# Mutating an antibody Fv against universal stress protein

The target is universal stress protein: MKDILIAVDGSAKTISKGMRLSVAKTLSNVCPDSKILFCQITDKNIIELDIDLFFKYDHLLCGTKADIDLIYSIDDFDHKFLITDNSNIESSENLNVILY

The starting Fv, numbered sequentially along each chain: VH: EVQLVESGAEVKKPGASVKVSCKASGYNFTRGRMHWVRQAPGQRLEWMGWIFIAIGQEKYSQKFQDRVTITRDTSASTAYMELSSLRSEDTAIYYCARSPPPTTPESLDNNHIILDYWGQGTLVTVSS VL: QSALTQPASVSGSPGQSITISCTGTSSDVGYFDGVSWFQQHPGKAPKLMLYDVSKRPSGVSSRFSGSKSGNTASLTISGLQAEDEADYYCSSSLNYDTVVFGGGTKLTVL

Computed backbone of the complex, before any changes:
Amino acid sequence: MKDILIAVDGSAKTISKGMRLSVAKTLSNVCPDSKILFCQITDKNIIELDIDLFFKYDHLLCGTKADIDLIYSIDDFDHKFLITDNSNIESSENLNVILY
Amino acid sequence: EVQLVESGAEVKKPGASVKVSCKASGYNFTRGRMHWVRQAPGQRLEWMGWIFIAIGQEKYSQKFQDRVTITRDTSASTAYMELSSLRSEDTAIYYCARSPPPTTPESLDNNHIILDYWGQGTLVTVSS
Amino acid sequence: QSALTQPASVSGSPGQSITISCTGTSSDVGYFDGVSWFQQHPGKAPKLMLYDVSKRPSGVSSRFSGSKSGNTASLTISGLQAEDEADYYCSSSLNYDTVVFGGGTKLTVL
């Protein structure tokens, strides 16, 4: 069983179509047997998200930008994805950045 | 059915440490956070800290941050709280309590912590 | 530093309604949309009665209701019964980060 982290950037106030498409594409590319933690990263916190809520409701995310150090502090995942509209964030060996 | 079962009562001397366990069942243990809350005899509830189970991130109350360590073992569905340098005023019942991830848009938007299920409590007695 | 103030005690007669207040102090940032209420009988763990000000978990009687105005949240118990005699605590969270409890209110049913 593989552990996948899928994080969305907390800077958006609402969930956009582009963000949903990027998350859906990322989900489609992971192994069906994978354990997935789906979360939002803010300037202070990692907030676990429900995938069904993310696709069903136009709710506000907290509206603060992701602190990348929080993502890098997370160990024990085979793959980490960050879905963001911040083009200044670059992929690394330990983080796959997906721009939407 | 969600259950949180804590380890048995402890008697300790001043200066020692205690480690209390909280075994969870009836839900996916990796969802959400586990909190520790204590209550000295006749006193109010005091929040000590939490651990985000999936990733091991911790947060501590300023009062306890120098002496408390919260950990988990996901393979055993168990959270732990260790309090060091015990004093007689640390005599209390220690509870674990979980907070699930948000289940409604309003909860997500407002960043609320909801302590919905509690362990039975562990009495720790510190006496010289 | 946040603090939540509750009255030390309240009392009521069977069948009456009572209200317990929970007031934030000046150090609050006003997160009173996330107030929870707990009932604690002697020797027992706290039980969640209300969350998000007014929402009831499954299995909690509709006699328990909640509201807020400004920095004050209120727990109202209607149709008081002997088993409602307990300690009641409010709590609030700050930015999904920390938890603060009120000092507790002892409810006596006379």
């Amino acid at each position: 069983m593989k552990d996948i982290l899928i994080a969305v950037d907390g800077s958006a106030k609402t969930i956009s179509k582009g963000m949903r498409l990027s998350v859906a594409k990322t989900l489609s590319n992971v192994c069906p047997d994978s354990k997935i933690l789906f979360c939002q990263i803010t300037d202070k916190n990692i907030i676990e998200l429900d995938i069904d809520l993310f696709f069903k409701y136009d709710h506000l995310l907290c509206g603060t930008k992701a602190d990348i150090d929080l993502i890098y502090s997370i160990d024990d995942f085979d793959h980490k994805f960050l879905i963001t509209d911040n083009s200044n964030i670059e992929s690394s060996e330990n983080l796959n950045v997906i721009l939407y | 059915e969600v259950q949180l079962v804590e380890s048995g009562a402890e008697v300790k001397k001043p200066g020692a440490s205690v480690k209390v366990s909280c075994k969870a069942s009836g839900y996916n243990f990796t969802r959400g956070r586990m909190h520790w809350v204590r209550q000295a005899p006749g006193q109010r509830l005091e929040w000590m800290g939490w651990i985000f189970i999936a990733i091991g991130q911790e947060k501590y109350s300023q009062k306890f941050q120098d002496r408390v360590t919260i950990t988990r073992d996901t393979s055993a569905s168990t959270a732990y709280m260790e309090l060091s340098s015990l004093r007689s005023e640390d005599t209390a019942i220690y509870y674990c309590a979980r907070s699930p991830p948000p289940t409604t848009p309003e909860s997500l938007d407002n960043n609320h912590i909801i302590l919905d299920y509690w362990g039975q409590g562990t009495l720790v007695t510190v006496s010289s | 530093q946040s603090a939540l103030t509750q009255p030390a005690s309240v009392s009521g007669s069977p069948g009456q309604s009572i209200t317990i207040s929970c007031t934030g102090t000046s150090s609050d940032v006003g997160y009173f949309d996330g107030v929870s209420w707990f009932q604690q009988h002697p020797g027992k763990a706290p039980k969640l009665m209300l969350y998000d000000v007014s929402k009831r978990p499954s299995g909690v009687s509709s006699r328990f209701s909640g509201s807020k105005s400004g920095n004050t949240a209120s727990l109202t118990i209607s149709g008081l019964q002997a088993e409602d005699e307990a300690d009641y605590y409010c709590s609030s969270s700050l930015n999904y980060d920390t938890v603060v409890f009120g000092g507790g209110t002892k409810l006596t049913v006379l």

All structures here, and all verdicts on binding, are computed rather than measured.

## Heavy-chain serine in place of Arg31, tyrosine in place of Phe52

Q: Arg31 in CDR-H1 forms a salt bridge with target Glu48, while Phe52 in CDR-H2 lies against target Leu37, Ile46 and Glu48. What follows from removing the charge and adding a ring hydroxyl?

A: Computed binding goes down sharply, and the starting design remains the baseline. The mutant has no reliable pose, so the lost charge pair is only a suspect.

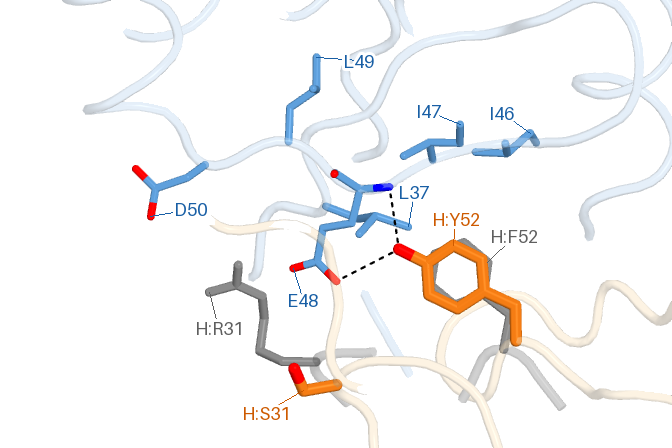
Heavy-chain Ser31 and Tyr52 near target Leu37, Ile46 and Glu48, with old side chains gray, new ones orange and target residues blue. Here and below, any dashes link polar atoms that lie close in one sampled model; the text goes by what most predictions agree on, which may be fewer bonds.

## Heavy-chain tyrosine in place of Asp109, light-chain glycine in place of Asp97

Q: Asp109 in CDR-H3 contacts target His59, and Asp97 in CDR-L3 grazes target Asn45. Does the antibody need these acids?

A: The calculation disfavors this mutant. Its placement is uncertain, leaving no contacts to explain why.

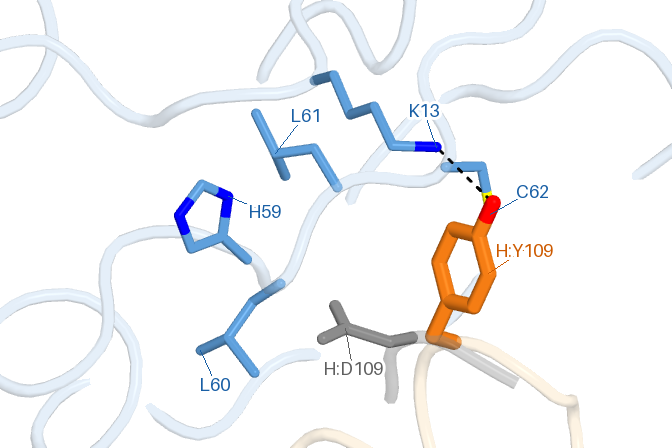
Heavy-chain tyrosine in place of Asp109, with target Lys13, His59 and Leu61.

## Heavy-chain lysine in place of Arg31, tyrosine in place of Phe52

Q: Suppose the salt-bridge partner of target Glu48 stays positive while the ring against target Leu37 and Ile46 again gains a hydroxyl. What happens?

A: The pair is predicted to diminish binding, though less than the serine version. Neither has a dependable pose, but they differ only at position 31, suggesting that lysine's charge or length is useful there.

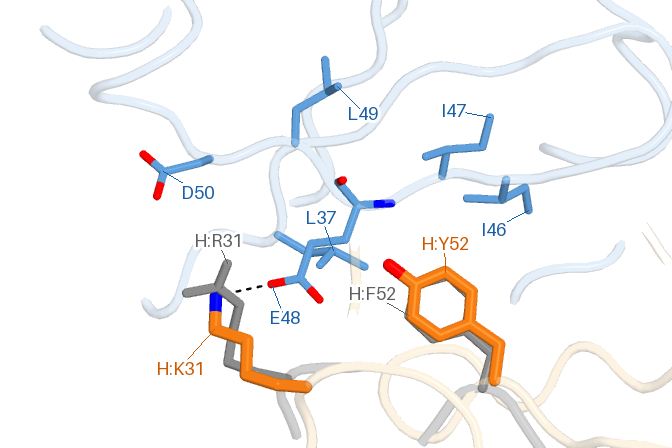
Heavy-chain Lys31 and Tyr52, with target Leu37, Ile46 and Glu48.

## Heavy-chain proline in place of Leu108, tyrosine in place of Asp109

Q: In CDR-H3, Leu108 brushes target Leu49 and His59 through Leu61, while Asp109 rests on His59. How do two rings fare here?

A: Computed binding is about level, and the baseline stays. Pro108 takes over the His59 contact, Tyr109 skims target Lys13 and Leu61, and heavy-chain Gln57 meets target Asn45 and hydrogen-bonds to the Ile46 backbone. Gains and losses may cancel.

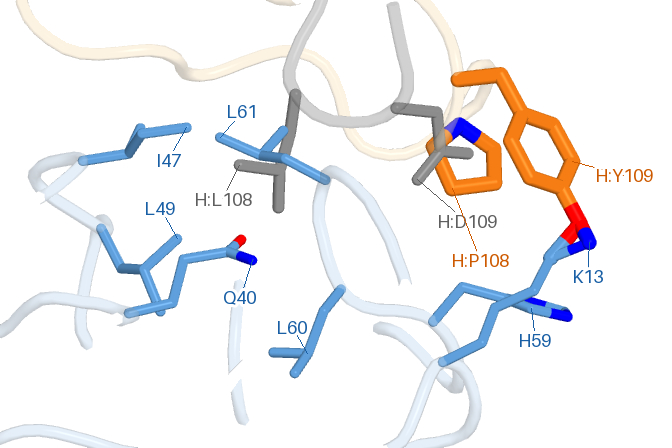
Heavy-chain Pro108 and Tyr109, with target Lys13, His59 and Leu61.

## Heavy-chain histidine in place of Gly32, light-chain isoleucine in place of Tyr96

Q: The backbone of Gly32 in CDR-H1 hydrogen-bonds to target Glu48. Tyr96 in CDR-L3 bonds likewise to target Asn45 and leans on Ile47. Do side chains matter when the backbone makes the bond?

A: The mutant is strongly disfavored by the calculation and cannot be placed reliably. Glycine fits spaces and backbone angles that other residues cannot, which may matter, although the tyrosine is lost too.

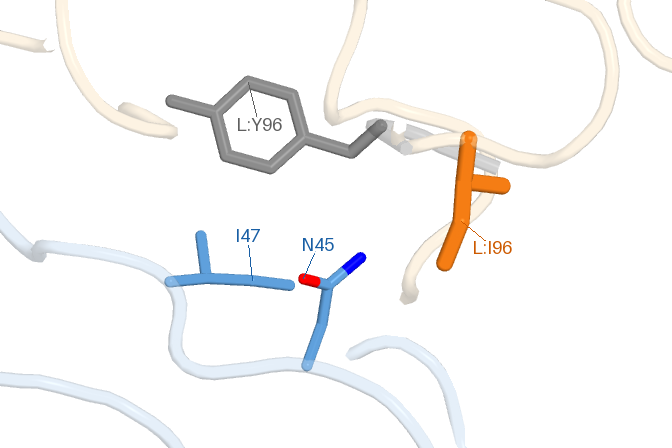
Light-chain isoleucine in place of Tyr96, overlaid on the baseline pose, with target Asn45 and Ile47.

## Heavy-chain phenylalanine in place of Arg33, valine in place of Pro105

Q: Arg33 in CDR-H1 hydrogen-bonds to target Asn45 and the Ile46 backbone, and Pro105 in CDR-H3 sits against target Tyr57. What do two nonpolar replacements do?

A: The modelled interface deteriorates badly, and no trustworthy pose emerges. Phenylalanine's ring cannot make arginine's hydrogen bonds, and valine may loosen the loop; either could contribute.

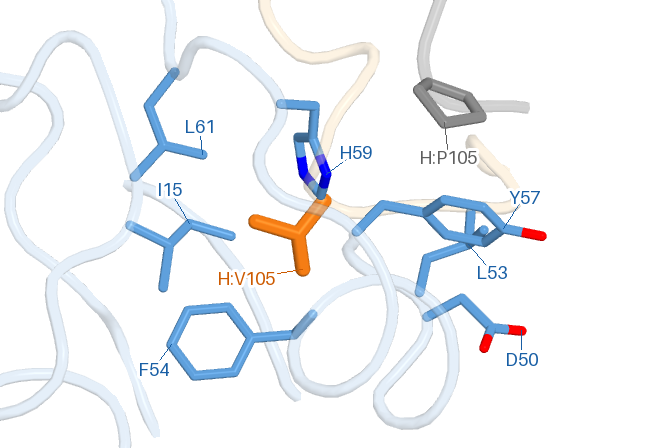
Heavy-chain valine in place of Pro105, overlaid on the baseline pose, with target Leu53, Phe54 and Tyr57.

## Heavy-chain glycine in place of Phe52, valine in place of Pro102

Q: Phe52 covers target Leu37, Ile46 and Glu48, whereas Pro102 in CDR-H3 only grazes target Ile47, Glu48, Asp50 and Leu53. What comes of removing both rings?

A: The modelled interface improves, and this mutant becomes the baseline. Val102 makes backbone-to-backbone hydrogen bonds with target Glu48 and Asp50 and touches Leu53. Heavy-chain Pro101 gains target Leu49 and Asp50, and heavy-chain Thr103 also reaches Asp50.

There are costs. Gly52 makes no lasting contact, heavy-chain Ile55 and Asp109 lose target Phe77 and His59 respectively, and light-chain Tyr96 loses its hydrogen bond. Valine has the backbone NH that proline lacks, a plausible source of the gain, but neither mutation is tested alone.

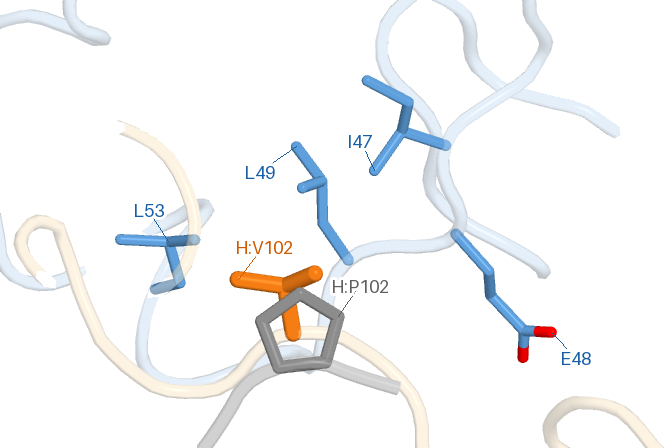
Heavy-chain valine in place of Pro102, with target Ile47, Glu48, Leu49 and Leu53.

## Heavy-chain isoleucine in place of Gly32, light-chain valine in place of Asp97

Q: Gly32 still bonds to target Glu48, and Asp97 just reaches target Asn45. How are branched hydrophobic residues received?

A: Computed binding goes far down. Ile32 has no stable target contact, and Val97 remains marginal. Heavy-chain Arg33 gains a salt bridge to target Glu48 and heavy-chain Val102 meets target Leu49, apparently too little to offset the lost backbone bond.

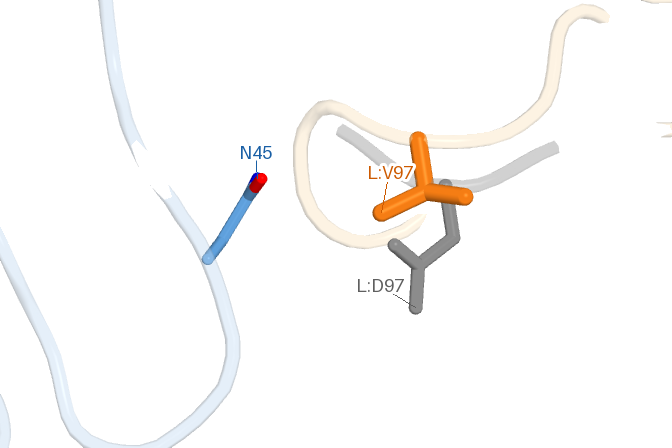
Light-chain valine in place of Asp97, with target Asn45.

## Heavy-chain tyrosine in place of Gly32, leucine in place of Val102

Q: Both old residues bond to target Glu48, and Val102 also engages target Asp50 and Leu53. What does extra bulk bring?

A: It is predicted to diminish binding greatly, with no settled pose. Leucine keeps a backbone NH, so suspicion falls more on replacing the glycine, without proof.

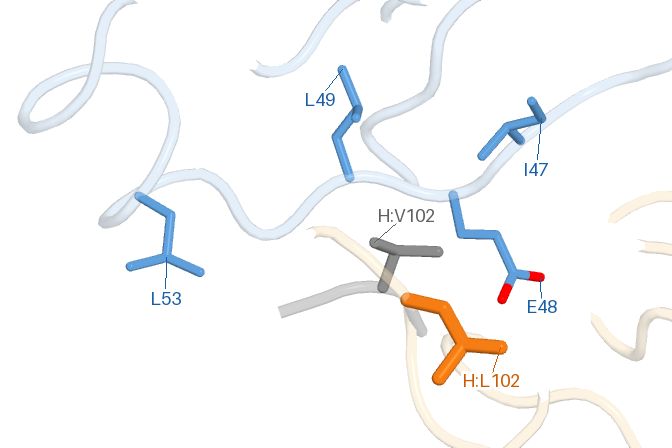
Heavy-chain leucine in place of Val102, with target Glu48, Leu49 and Leu53.

## Heavy-chain asparagine in place of Gly32, methionine in place of Leu108

Q: Gly32 holds target Glu48, and Leu108 now lies against target Ile47 and Leu49. Asparagine can often adopt glycine's backbone angles, and methionine resembles leucine. How do they compare here?

A: The calculation heavily disfavors them and finds no dependable placement. Perhaps position 32 lacks room even for asparagine, though methionine may share the blame.

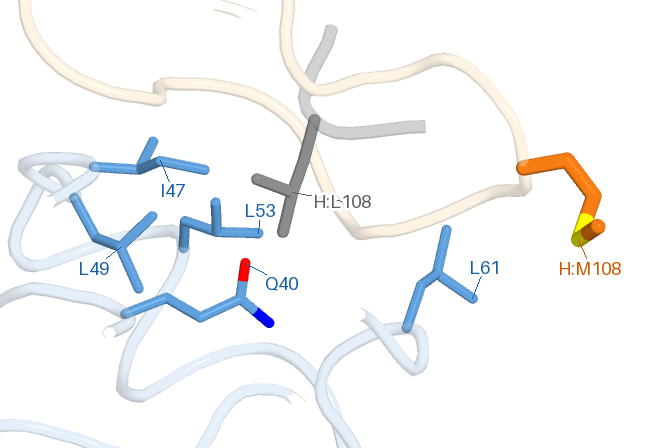
Heavy-chain methionine in place of Leu108, overlaid on the baseline pose, with target Gln40, Ile47 and Leu49.

## Heavy-chain tyrosine in place of Arg33, phenylalanine in place of Gly52

Q: In this baseline, Arg33 merely brushes target Ile46, and Gly52 has no steady partner. What happens with an aromatic ring at each?

A: The pair is predicted to boost binding and joins Val102 in the new baseline. Tyr33 lies against target Glu48 and hydrogen-bonds to its backbone. Phe52 recovers target Leu37, Ile46 and Glu48, and heavy-chain Ile55 regains target Phe77. Restored hydrophobic packing and the new bond probably both help; the phenylalanine tried earlier at position 33 has no hydroxyl to offer.

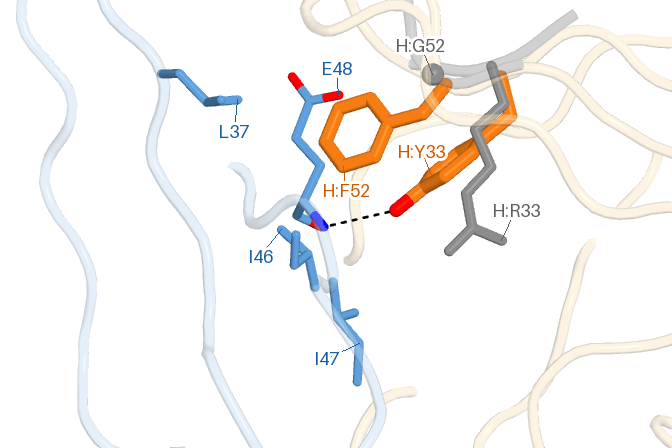
Heavy-chain Tyr33 and Phe52, with target Leu37, Ile46 and Glu48.

## Heavy-chain phenylalanine in place of Arg31, alanine in place of Leu108

Q: Arg31 now only skims target Glu48 and Asp50, while Leu108 nestles against target Gln40, Ile47 and Leu49. What if one turns aromatic and the other shrinks?

A: The modelled interface deteriorates severely, and the pose is unresolved. Alanine probably cannot fill leucine's space, and arginine may attract the target's acids even without close contact.

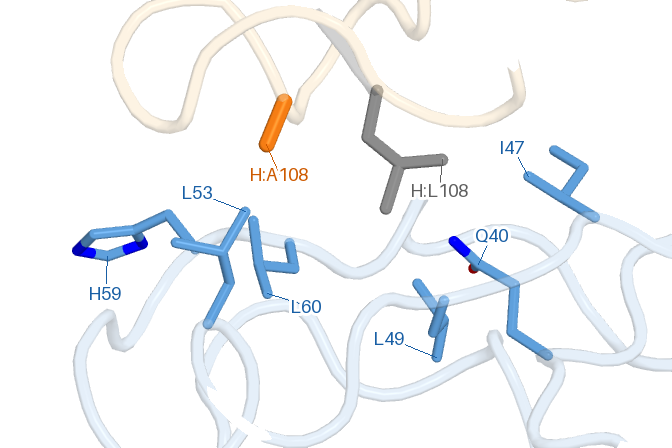
Heavy-chain alanine in place of Leu108, with target Gln40, Ile47 and Leu49.

## Heavy-chain arginine in place of Phe52, glutamate in place of Asp109

Q: Phe52 contacts target Leu37, Ile46 and Glu48, and Asp109 now touches target Leu61. Do long, charged side chains suit these sites?

A: Computed binding goes down steeply. Arg52 touches target Ile46 and bonds to its backbone, and Glu109 meets target Cys62. However, heavy-chain Tyr33 loses its hold on target Glu48, and heavy-chain Ile55 trades target Ile46 for Leu37. A charge on this hydrophobic patch may disturb its neighbours more than glycine's empty space does.

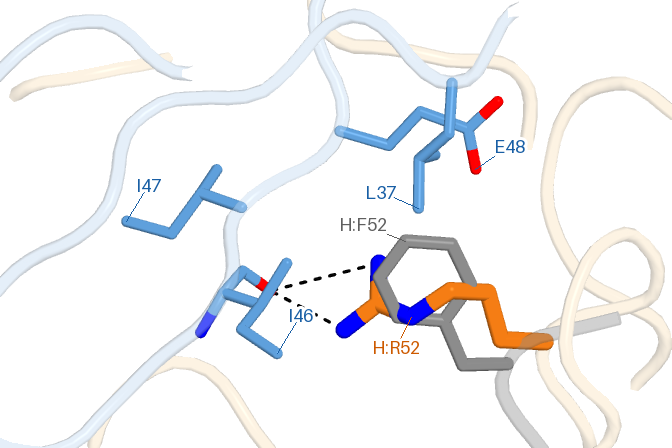
Heavy-chain arginine in place of Phe52, with target Leu37, Ile46 and Glu48.

## Heavy-chain serine in place of Thr103, threonine in place of Ile114

Q: Within CDR-H3, Thr103 rests on target Asp50, and Ile114 has no consistent target contact. What does trimming both do?

A: The modelled interface is essentially unchanged, so the baseline stands. Ser103 keeps the Asp50 contact and Thr114 remains unengaged, suggesting that the methyl group at position 103 is dispensable.

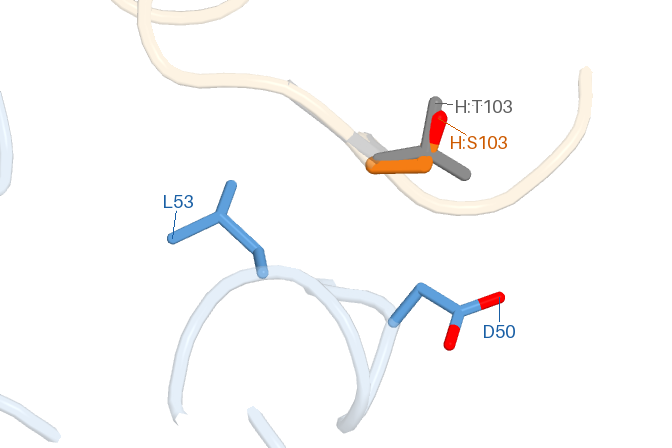
Heavy-chain serine in place of Thr103, with target Asp50 and Leu53.

## Heavy-chain tyrosine in place of Pro101, histidine in place of Val102

Q: Pro101 in CDR-H3 lies along target Glu48, Leu49 and Asp50, and Val102 pairs with that stretch of backbone. How do larger, aromatic residues fare?

A: They are strongly disfavored by the calculation. With no credible pose, one can only infer that bulk keeps the two backbones apart.

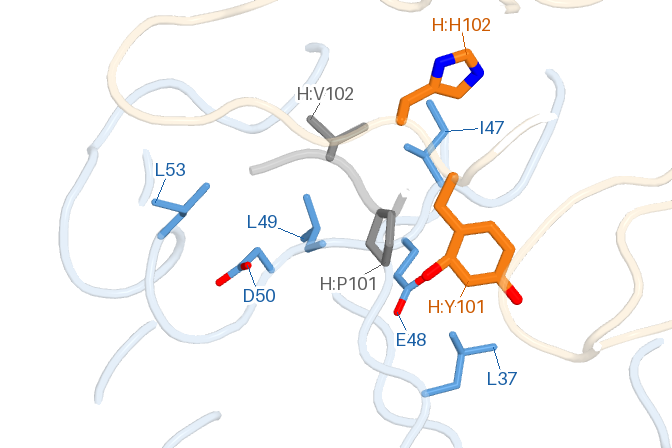
Heavy-chain Tyr101 and His102, with target Glu48, Leu49 and Asp50.

## Heavy-chain proline in place of Gly32, light-chain isoleucine in place of Tyr96

Q: Gly32 retains its bond to target Glu48, while Tyr96 no longer has a stable target contact. What should we expect?

A: Predicted binding diminishes drastically, and the placement is uncertain. Proline has no backbone NH to donate, making position 32 the likelier cause.

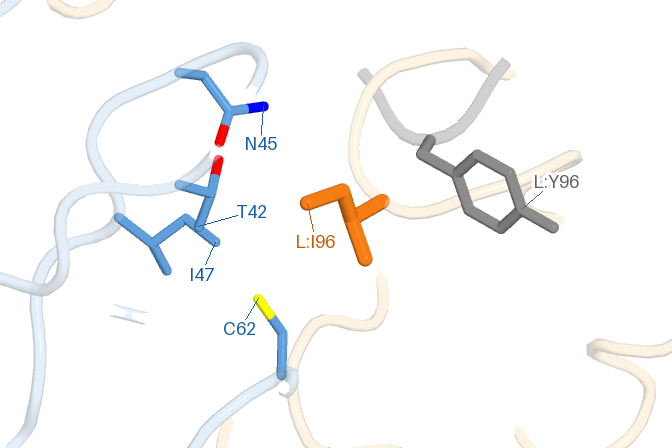
Light-chain isoleucine in place of Tyr96, with target Asn45 and Ile47.

## The resulting design

The best design overall carries heavy-chain tyrosine in place of Arg33 and valine in place of Pro102, with Phe52 restored. The calculation favors it far above the start and models its interface confidently.

Its sequence: VH: EVQLVESGAEVKKPGASVKVSCKASGYNFTRGYMHWVRQAPGQRLEWMGWIFIAIGQEKYSQKFQDRVTITRDTSASTAYMELSSLRSEDTAIYYCARSPPVTTPESLDNNHIILDYWGQGTLVTVSS VL: QSALTQPASVSGSPGQSITISCTGTSSDVGYFDGVSWFQQHPGKAPKLMLYDVSKRPSGVSSRFSGSKSGNTASLTISGLQAEDEADYYCSSSLNYDTVVFGGGTKLTVL

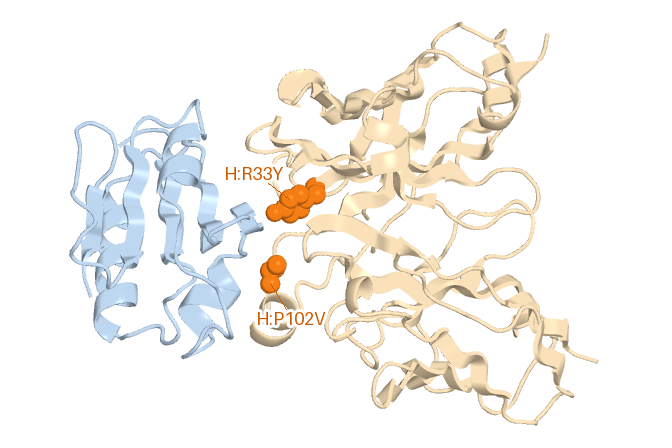
The final complex, with the target pale blue, the antibody pale orange and side chains that differ from the start as orange spheres.

## What this target wants

The predictions favor a heavy chain that grips target Ile46 through Asp50, centred on Glu48. Heavy-chain Gly32 and Val102 supply backbone hydrogen bonds, Tyr33 adds a ring with a bonding hydroxyl, and compact Pro101 lies alongside. Threonine or serine can serve at heavy-chain position 103.

Around this centre they favor hydrophobic packing. Heavy-chain Phe52, Ala54 and Ile55 cover target Leu37, Ile46, Ile74 and Phe77. Heavy-chain Leu108 meets target Gln40, Ile47 and Leu49, and heavy-chain Pro105 meets target Tyr57.

Because the mutations come in pairs, each warning is an inference. In the heavy chain, the predictions argue against replacing Gly32, removing the positive charge at 31, putting tyrosine or arginine at 52, crowding 101 and 102, or shortening Leu108 to alanine.